# Design review: a minibinder against an Aquisalimonas Spx/MgsR regulator

The target was the Spx/MgsR family RNA polymerase-binding regulatory protein from Aquisalimonas.

Target sequence: MVMLYGIRNCDTCRKALKWLESAGIEAGFHDFRRDGVPEARVQHWLQTLGAEQVISRRSPTWRKLGDADRARVDTAPVALVQEWPNLIRRPVLEDGGDVVVGFREAEYAERFGGGAA

Starting binder sequence: SEEERRERALEYHRDRLRRRLEELEREGRYSTEEVRRIMYEKLDEMEREIVREFGEKEGIELWLDLDIFFEDMMEEFEERRRRRRRRRQ

Co-folded model of the target and the binder:
């Protein structure tokens, strides 16, 4: 059960989808803009990886937040990213219980046993 | 139509970001951190232009699409810089 979460018009998300397809790996895709930001999934990612790995602090969206909103990373991170989905680092891969953030071809190839190399 | 106008504006601004980054790379005077800072400043300028043209609500939506493009572009640039440093060692 492989699921990819992101935004379909994001280049990095498209590269990950293309890699999975060419590697013959069946994966679902959840688009935050079309399908919403699922609370239970985000909570799992935060618990598994921590906010530093899940929430981007370098994006222009983060930069525009005021101090009160930035503090919500510590107090209400799920609500924060539901309000601003662009803050979630993209894509998020779920493979069983495992969570991987971002797309690096070498990491995907190692996980899936050589992939589309 | 309004959708066509939005699409043209989006591509226009994406191209401005690309050209600005290319210009900074050609000049070669800036650290990776300095380039990101300058690019943020460019995006701030563009936000004001977008809001003036499209209004706050529609402008913010267009800006959020530019945010996605900006991060894709900057991640690729920063990865290129990291790879060059590793090769020189």
């Amino acid at each position: 059960m492989v699921m990819l979460y992101g935004i379909r018009n994001c280049d990095t998300c498209r590269k990950a989808l293309k890699w999975l397809e060419s590697a013959g790996i069946e994966a679902g895709f959840h688009d935050f803009r079309r399908d919403g930001v699922p609370e239970a999934r985000v909570q799992h990612w935060l618990q598994t990886l921590g906010a530093e790995q899940v929430i981007s602090r370098r994006s222009p969206t983060w930069r525009k937040l005021g101090d009160a909103d930035r503090a919500r990373v510590d107090t209400a991170p799920v609500a924060l990213v539901q309000e601003w989905p662009n803050l979630i680092r993209r894509p998020v891969l779920e493979d069983g219980g495992d969570v991987v953030v971002g797309f690096r071809e070498a990491e995907y190839a190692e996980r899936f046993g050589g992939g589309a190399a | 139509s309004e959708e066509e106008r939005r699409e043209r504006a989006l591509e226009y601004h994406r191209d401005r970001l690309r050209r600005r980054l290319e210009e900074l790379e050609r000049e070669g005077r800036y650290s990776t951190e300095e380039v990101r800072r300058i690019m943020y400043e460019k995006l701030d300028e563009m936000e004001r232009e977008i809001v003036r043209e499209f209004g706050e609500k529609e402008g913010i939506e267009l800006w959020l699409d530019l945010d996605i493009f900006f991060e894709d572009m900057m991640e690729e640039f920063e990865e290129r810089r990291r790879r060059r440093r590793r090769r020189r060692q």

All structures and effects on binding described here were predicted by computation, and none was measured.

## The surface from target R58 to K64

The first mutant, W63F, ranked lower than the starting sequence. On binder helix 3, the tryptophan had rested against target P60, T61 and K64, whereas the smaller phenylalanine found no lasting contact. Binder D67 gained a salt bridge to target K64 but lost its hydrogen bond to target N86. In this setting, the larger indole ring seemed better able to reach the surface.

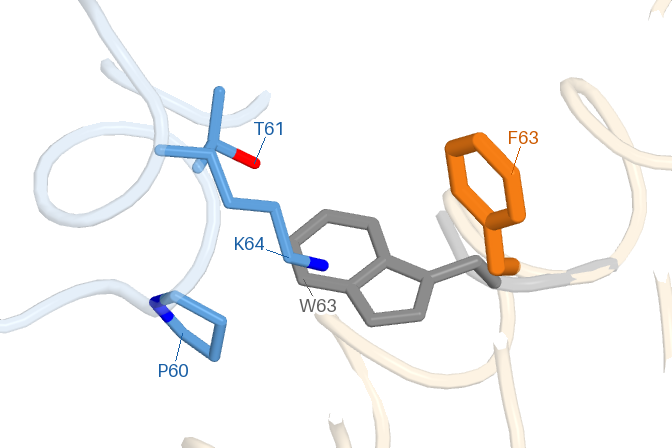
W63F beside target P60, T61 and K64, with the old side chain in gray, the new one in orange and target residues in blue. Only one of the repeated predictions is pictured each time, with dashes for its possible hydrogen bonds; the discussion ignores those that don't recur across predictions.

F70Y, two turns along the helix, was predicted to bind worse. Either ring lay against target P60, but binder R36 and Y40 lost their hydrogen bonds to the backbone of target R58. The added hydroxyl may have disturbed the seating of neighboring helix 2.

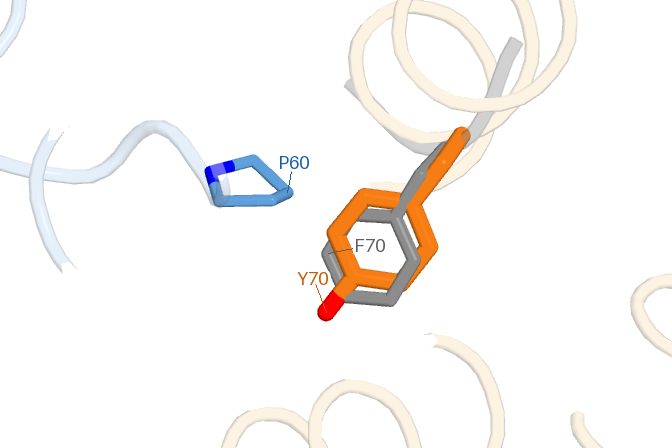
F70Y shown with target P60.

On helix 2, R36Q gave a poorer predicted binder. The arginine had lain along target R58 and hydrogen-bonded to its backbone, despite their shared positive charge. Glutamine made no stable contact, and binder W63 came away from target P60 and T61. The arginine's reach and bonding apparently outweighed the repulsion.

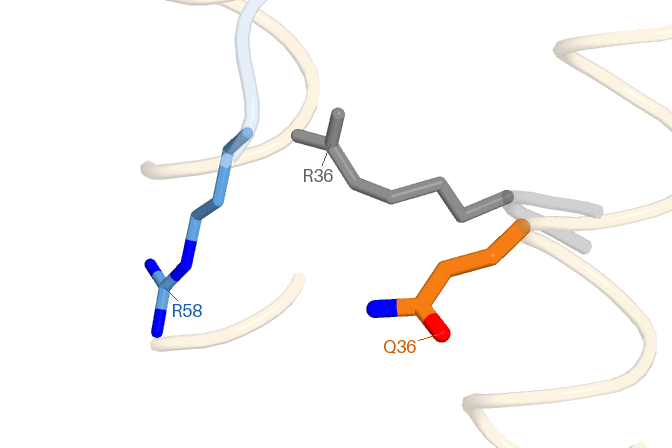
R36Q shown with target R58.

The mutant combining Y40Q, W63T and E79W ranked about level with the parent sequence and was not kept. Binder Q40 still touched target R63 but lacked the tyrosine's bond to the R58 backbone. Binder T63 traded the tryptophan's packing for a hydrogen bond to target K64, and binder W79 reached target R104. Gains and losses may have cancelled.

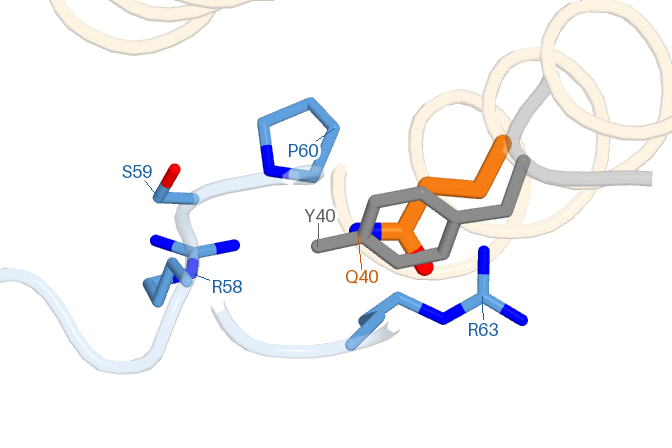
Y40Q with target R58, S59, P60 and R63.

## Helix 3 at target T61, N86 and T12

D67E ranked lower. The aspartate had touched target P60 and hydrogen-bonded to T61 and N86. Glutamate kept these interactions and added others, including a bond to the target T61 backbone. However, binder R36 lost its bond to the target R58 backbone and binder W63 left target T61, suggesting that the longer side chain fitted at its neighbors' expense.

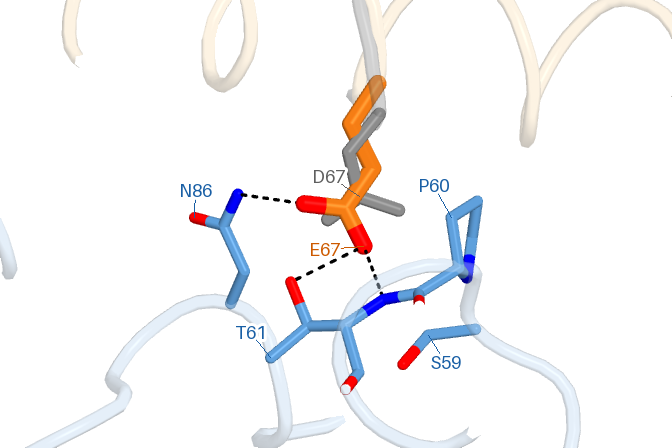
D67E with target S59, P60, T61 and N86.

D72S was predicted to bind better and became the parent sequence. The aspartate had bonded to target T12 and the D11 backbone, but held a negative charge beside the acidic D11 side chain. Serine bonded to both the side chain and backbone of target T12. Binder D67 and I68 also settled against target N86, with I68 reaching target R90. A small neutral hydroxyl probably preserved hydrogen bonding while relieving repulsion.

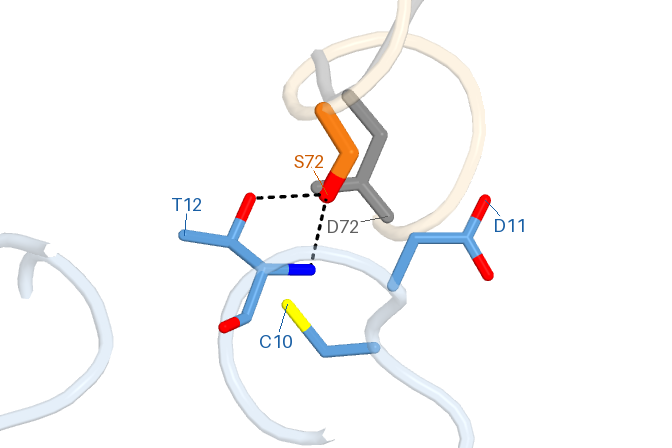
D72S beside target C10, D11 and T12.

## Helices 2 and 3 around target R58 and P60

Together, Y40H, W63F and R83E ranked lower than the new parent sequence. Histidine retained the tyrosine's bond to the target R58 backbone and its contact with P60 and R63. Binder F63 touched target P60 and K64 but missed T61, while binder position 83 had no stable contact before or after. The salt bridge from binder E33 to target R58 also disappeared. This mutant alone could not show which change was responsible.

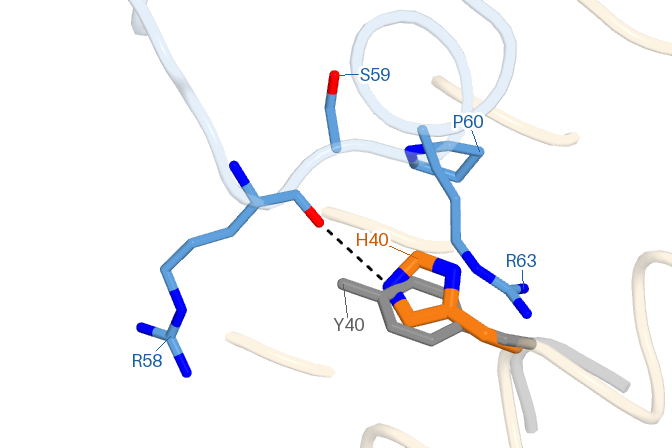
Y40H with target R58, S59, P60 and R63.

R36K produced a far poorer predicted binder. Lysine kept the charge but lost both the packing and the backbone hydrogen bond at target R58. Binder E33 lost its salt bridge to that residue, and binder D67 its bond to target N86. Taken with R36Q, this suggested that the position depended on arginine's flat, hydrogen-bonding guanidinium group, with positive charge alone being insufficient.

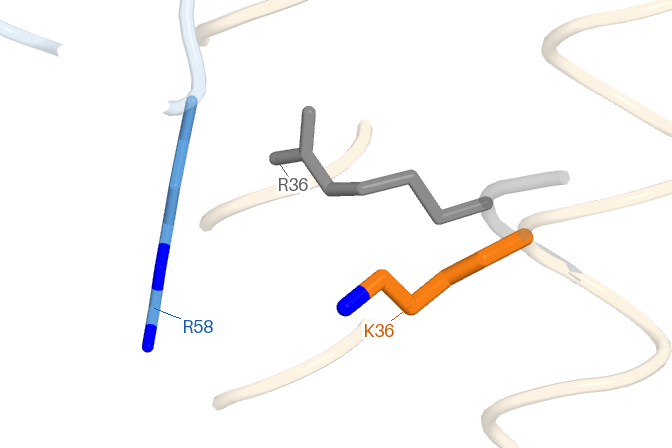
R36K shown with target R58.

The mutant carrying R6Q, E47D and D67A ranked far lower. Binder Q6 removed a positive charge near target R33, and binder D47 maintained the salt bridge to target K64. Binder A67 still touched target P60 but could not hydrogen-bond to T61 or N86. Losing those bonds was a plausible cause, although D67A was not tested alone.

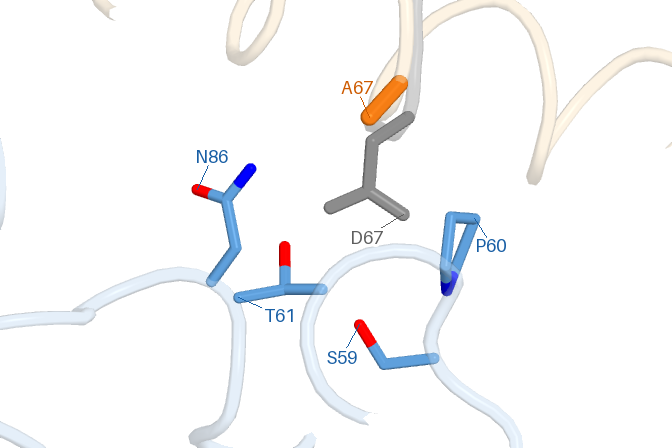
D67A with target S59, P60, T61 and N86.

Made by itself in the S72 parent sequence, W63F was predicted to bind far worse. Phenylalanine failed to hold the tryptophan's contacts with target P60, T61 and K64. The disturbance appeared to extend along helix 3, where binder S72 lost its bond to the target T12 backbone and binder E79 its salt bridge to target R104.

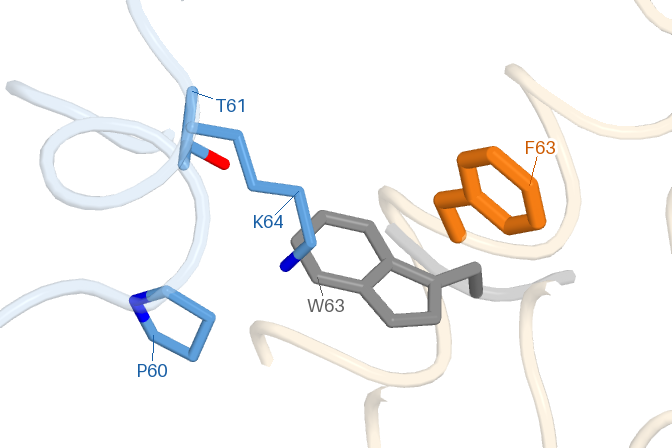
W63F with target P60, T61 and K64.

## The edge at target R63 and K64

R37E, Y40H and E76D together ranked higher, and all were carried into the parent sequence. Binder R37 had made no lasting contact, whereas E37 formed a salt bridge with target R63. Binder H40 kept the tyrosine's interactions and also touched target S59. Binder D76 preserved the salt bridge to target K15, and binder L64 gained contact with target W84. An extra acid suited this basic patch chemically, but the gain could not be assigned to any one change.

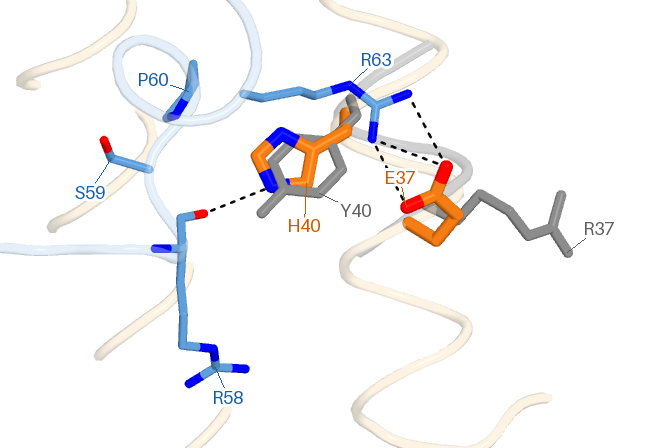
Y40H and R37E with target R58, S59, P60 and R63.

In this background, W63F ranked about the same as the parent sequence, which kept its tryptophan. Phenylalanine missed target T61 but stayed against P60 and K64, although binder I68 lost contact with target N86 and R90. Unlike in the earlier single W63F mutants, the smaller ring remained on the target, which may explain why it was tolerated.

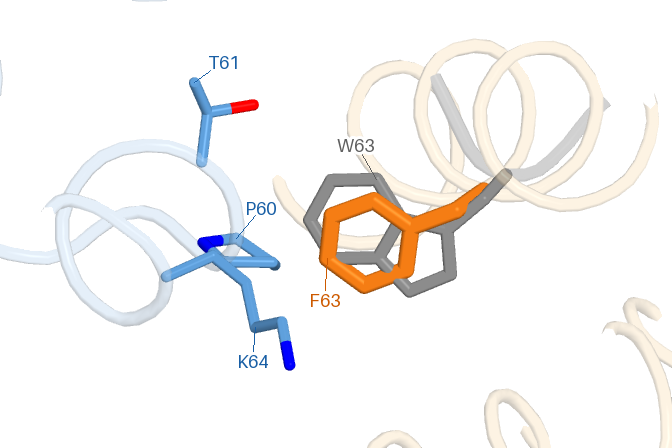
W63F beside target P60, T61 and K64.

## Target S59, R90 and the adjoining surface

The combination of E47D, E58I and E71D was a poorer predicted binder. Binder D47 kept the salt bridge to target K64 but no longer lay against it, and binder position 58 had no stable contact in either form. Binder E71 had rested on target S59 and P60, while the shorter aspartate paired with target R90 instead. Binder H40 also lost touch with target S59. Reduced packing was a possible cause.

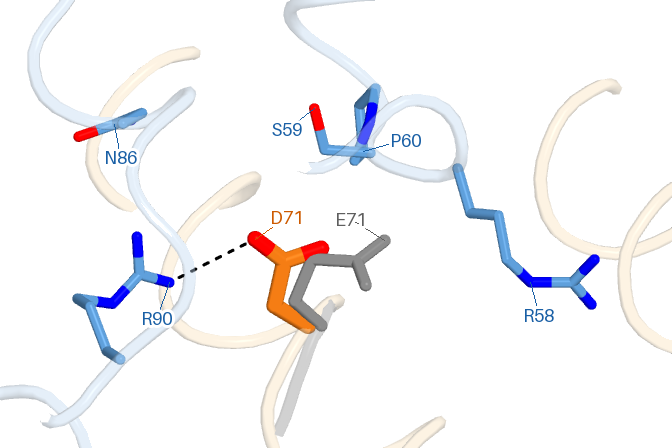
E71D with target R58, S59, P60, N86 and R90.

With R36H, D67E and E75Q, the design ranked far lower. Histidine still touched and hydrogen-bonded to target R58, but the bond to its backbone was gone. Binder E67 again spread over target T61 and N86 as binder W63 lost T61, and binder Q75 kept the bond to target T12. The result agreed with the earlier single changes at positions 36 and 67, without revealing each one's share.

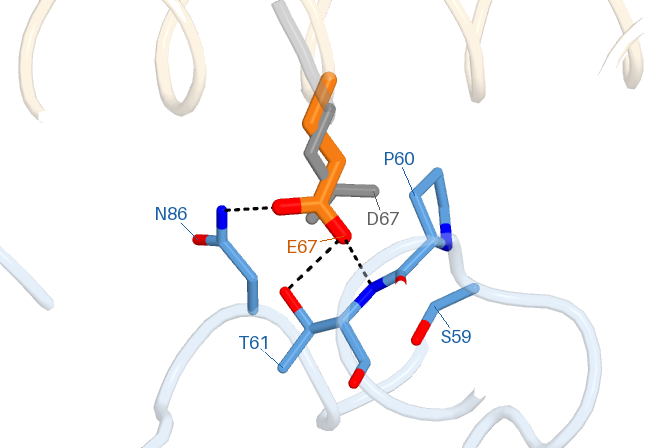
D67E beside target S59, P60, T61 and N86.

E47D, W63F and E71D left predicted binding about unchanged and were not adopted. Binder D47 paired with target K64, and binder D71 again left target S59 and P60 for R90. Binder F63 covered target P60, T61 and K64 as tryptophan had, and binder D44 gained packing against target R63. The shorter acids were therefore tolerable in some company, and the contacts did not clearly explain why they had fared worse alongside E58I.

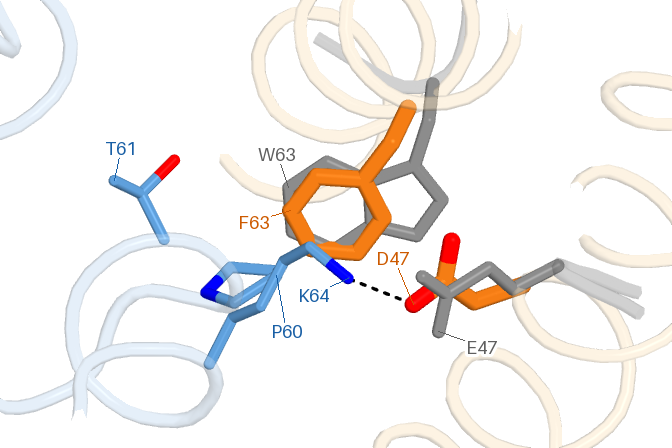
W63F and E47D with target P60, T61 and K64.

The mutant with E37A, W63E and E71D was predicted to bind worse. Alanine removed a salt bridge to target R63, and binder E63 held none of the tryptophan's contacts, even with target K64 nearby. Binder D71 paired with target R90, while binder L64 lost its contact with target W84 and its backbone hydrogen bond to N86. Any of these losses could have contributed.

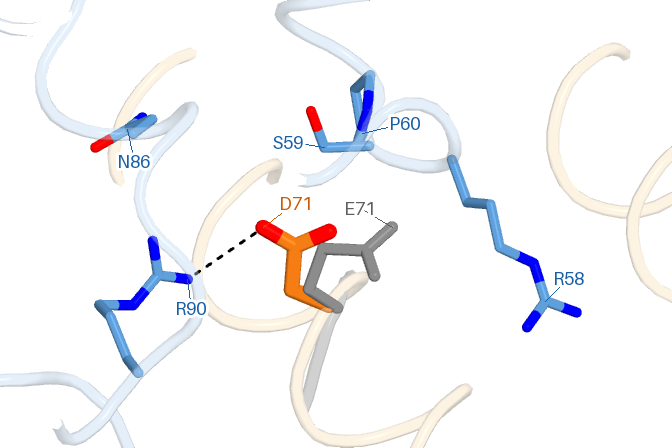
E71D beside target R58, S59, P60, N86 and R90.

## Binder positions 40, 44 and 71

H40F, D44A and D67A, made together, ranked lower. Phenylalanine covered target S59, P60 and R63 but had no polar group to bond to the R58 backbone. Binder A44 gave up a salt bridge to target R63, and binder A67 the hydrogen bonds to target T61 and N86. Nonpolar contact apparently could not replace this set of polar interactions.

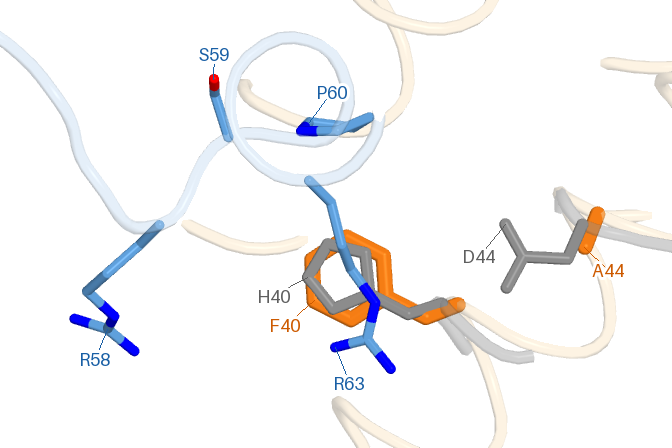
H40F and D44A with target R58, S59, P60 and R63.

E71W was a poorer predicted binder. Where glutamate had touched target S59 and P60, tryptophan stretched across T12, S59, R89 and R90. Meanwhile, binder R36 lost its bond to the target R58 backbone, and binder H40 and L64 parted from target S59 and W84, respectively. The bulky ring may have won its own contacts by displacing others.

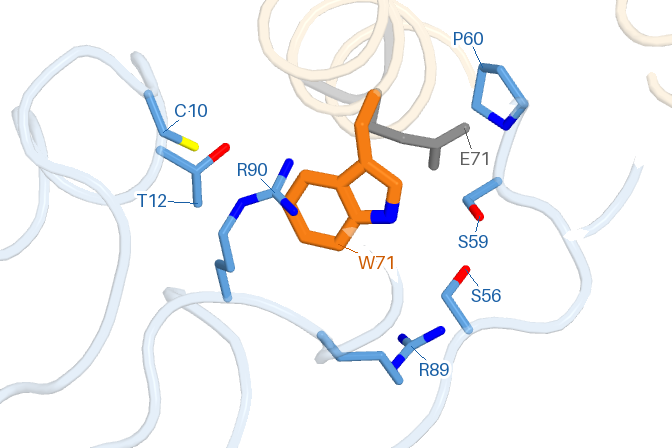
E71W among target T12, S59, P60, R89 and R90.

The mutant bearing H40L, D44N and E71R ranked far lower. It could not be placed reliably on the target, so its contacts were unknown. In the parent sequence, binder H40 had bonded to the target R58 backbone, D44 had paired with target R63, and E71 had rested on target S59 and P60. Removing a polar ring and two acids while adding an arginine probably made a poor match for this basic surface.

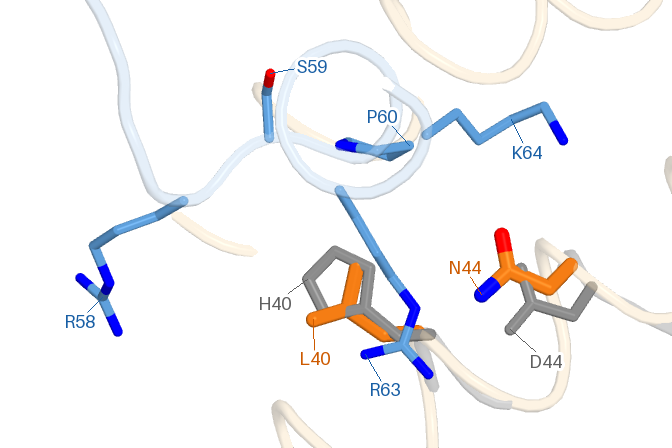
H40L and D44N, laid onto the parent sequence's pose, with target R58, S59, P60, R63 and K64.

## The interface as a whole

The best design carried R37E, Y40H, D72S and E76D, and was predicted to bind far better than the starting sequence, with a confidently modelled interface.

Final binder sequence: SEEERRERALEYHRDRLRRRLEELEREGRYSTEEVREIMHEKLDEMEREIVREFGEKEGIELWLDLDIFFESMMEDFEERRRRRRRRRQ

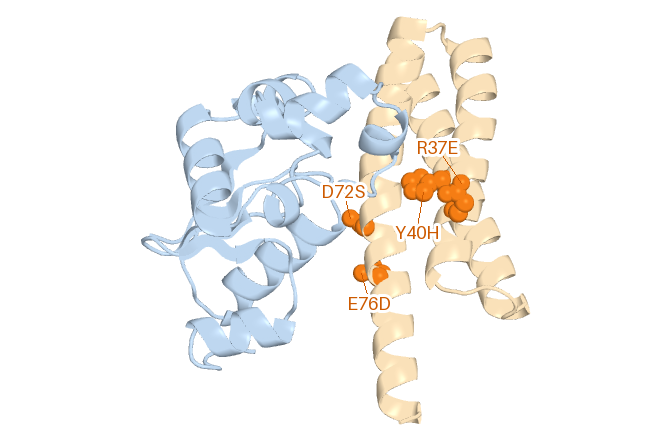
The final complex, with the target in pale blue, the binder in pale orange and side chains that differ from the start as orange spheres.

The predictions favored a binder that surrounded target P60 with close packing, supplied by binder H40, L43, W63, D67, F70 and E71. Tryptophan was the dependable choice at position 63, where phenylalanine ranged from tolerated to very costly depending on background. Phenylalanine was preferred to tyrosine at 70. Binder L64 and I68 extended the packing to target W84, I7, C10 and N86, but were never varied.

Around that center, the favored design set acids against the target's basic residues: binder E33 and E78 at R58, E37 and D44 at R63, E47 at K64, D65 at R33, D76 at K15 and E79 at R104. Beside acidic target D11, the predictions instead preferred a small neutral serine at binder position 72, bonded to target T12. They also favored arginine at 36 and a hydrogen-bonding ring at 40 to hold the target R58 backbone, and the short aspartate at 67 to bridge target T61 and N86.

The predictions argued against replacing binder R36, even with lysine, against lengthening D67, and against tryptophan at 71. Combinations that put alanine at 67 or stripped the polar ring at 40 and the acid at 44 also ranked lower. Added contacts alone were a poor guide: a salt bridge from binder position 71 to target R90 appeared in many mutants, and none of them ranked higher than its parent sequence.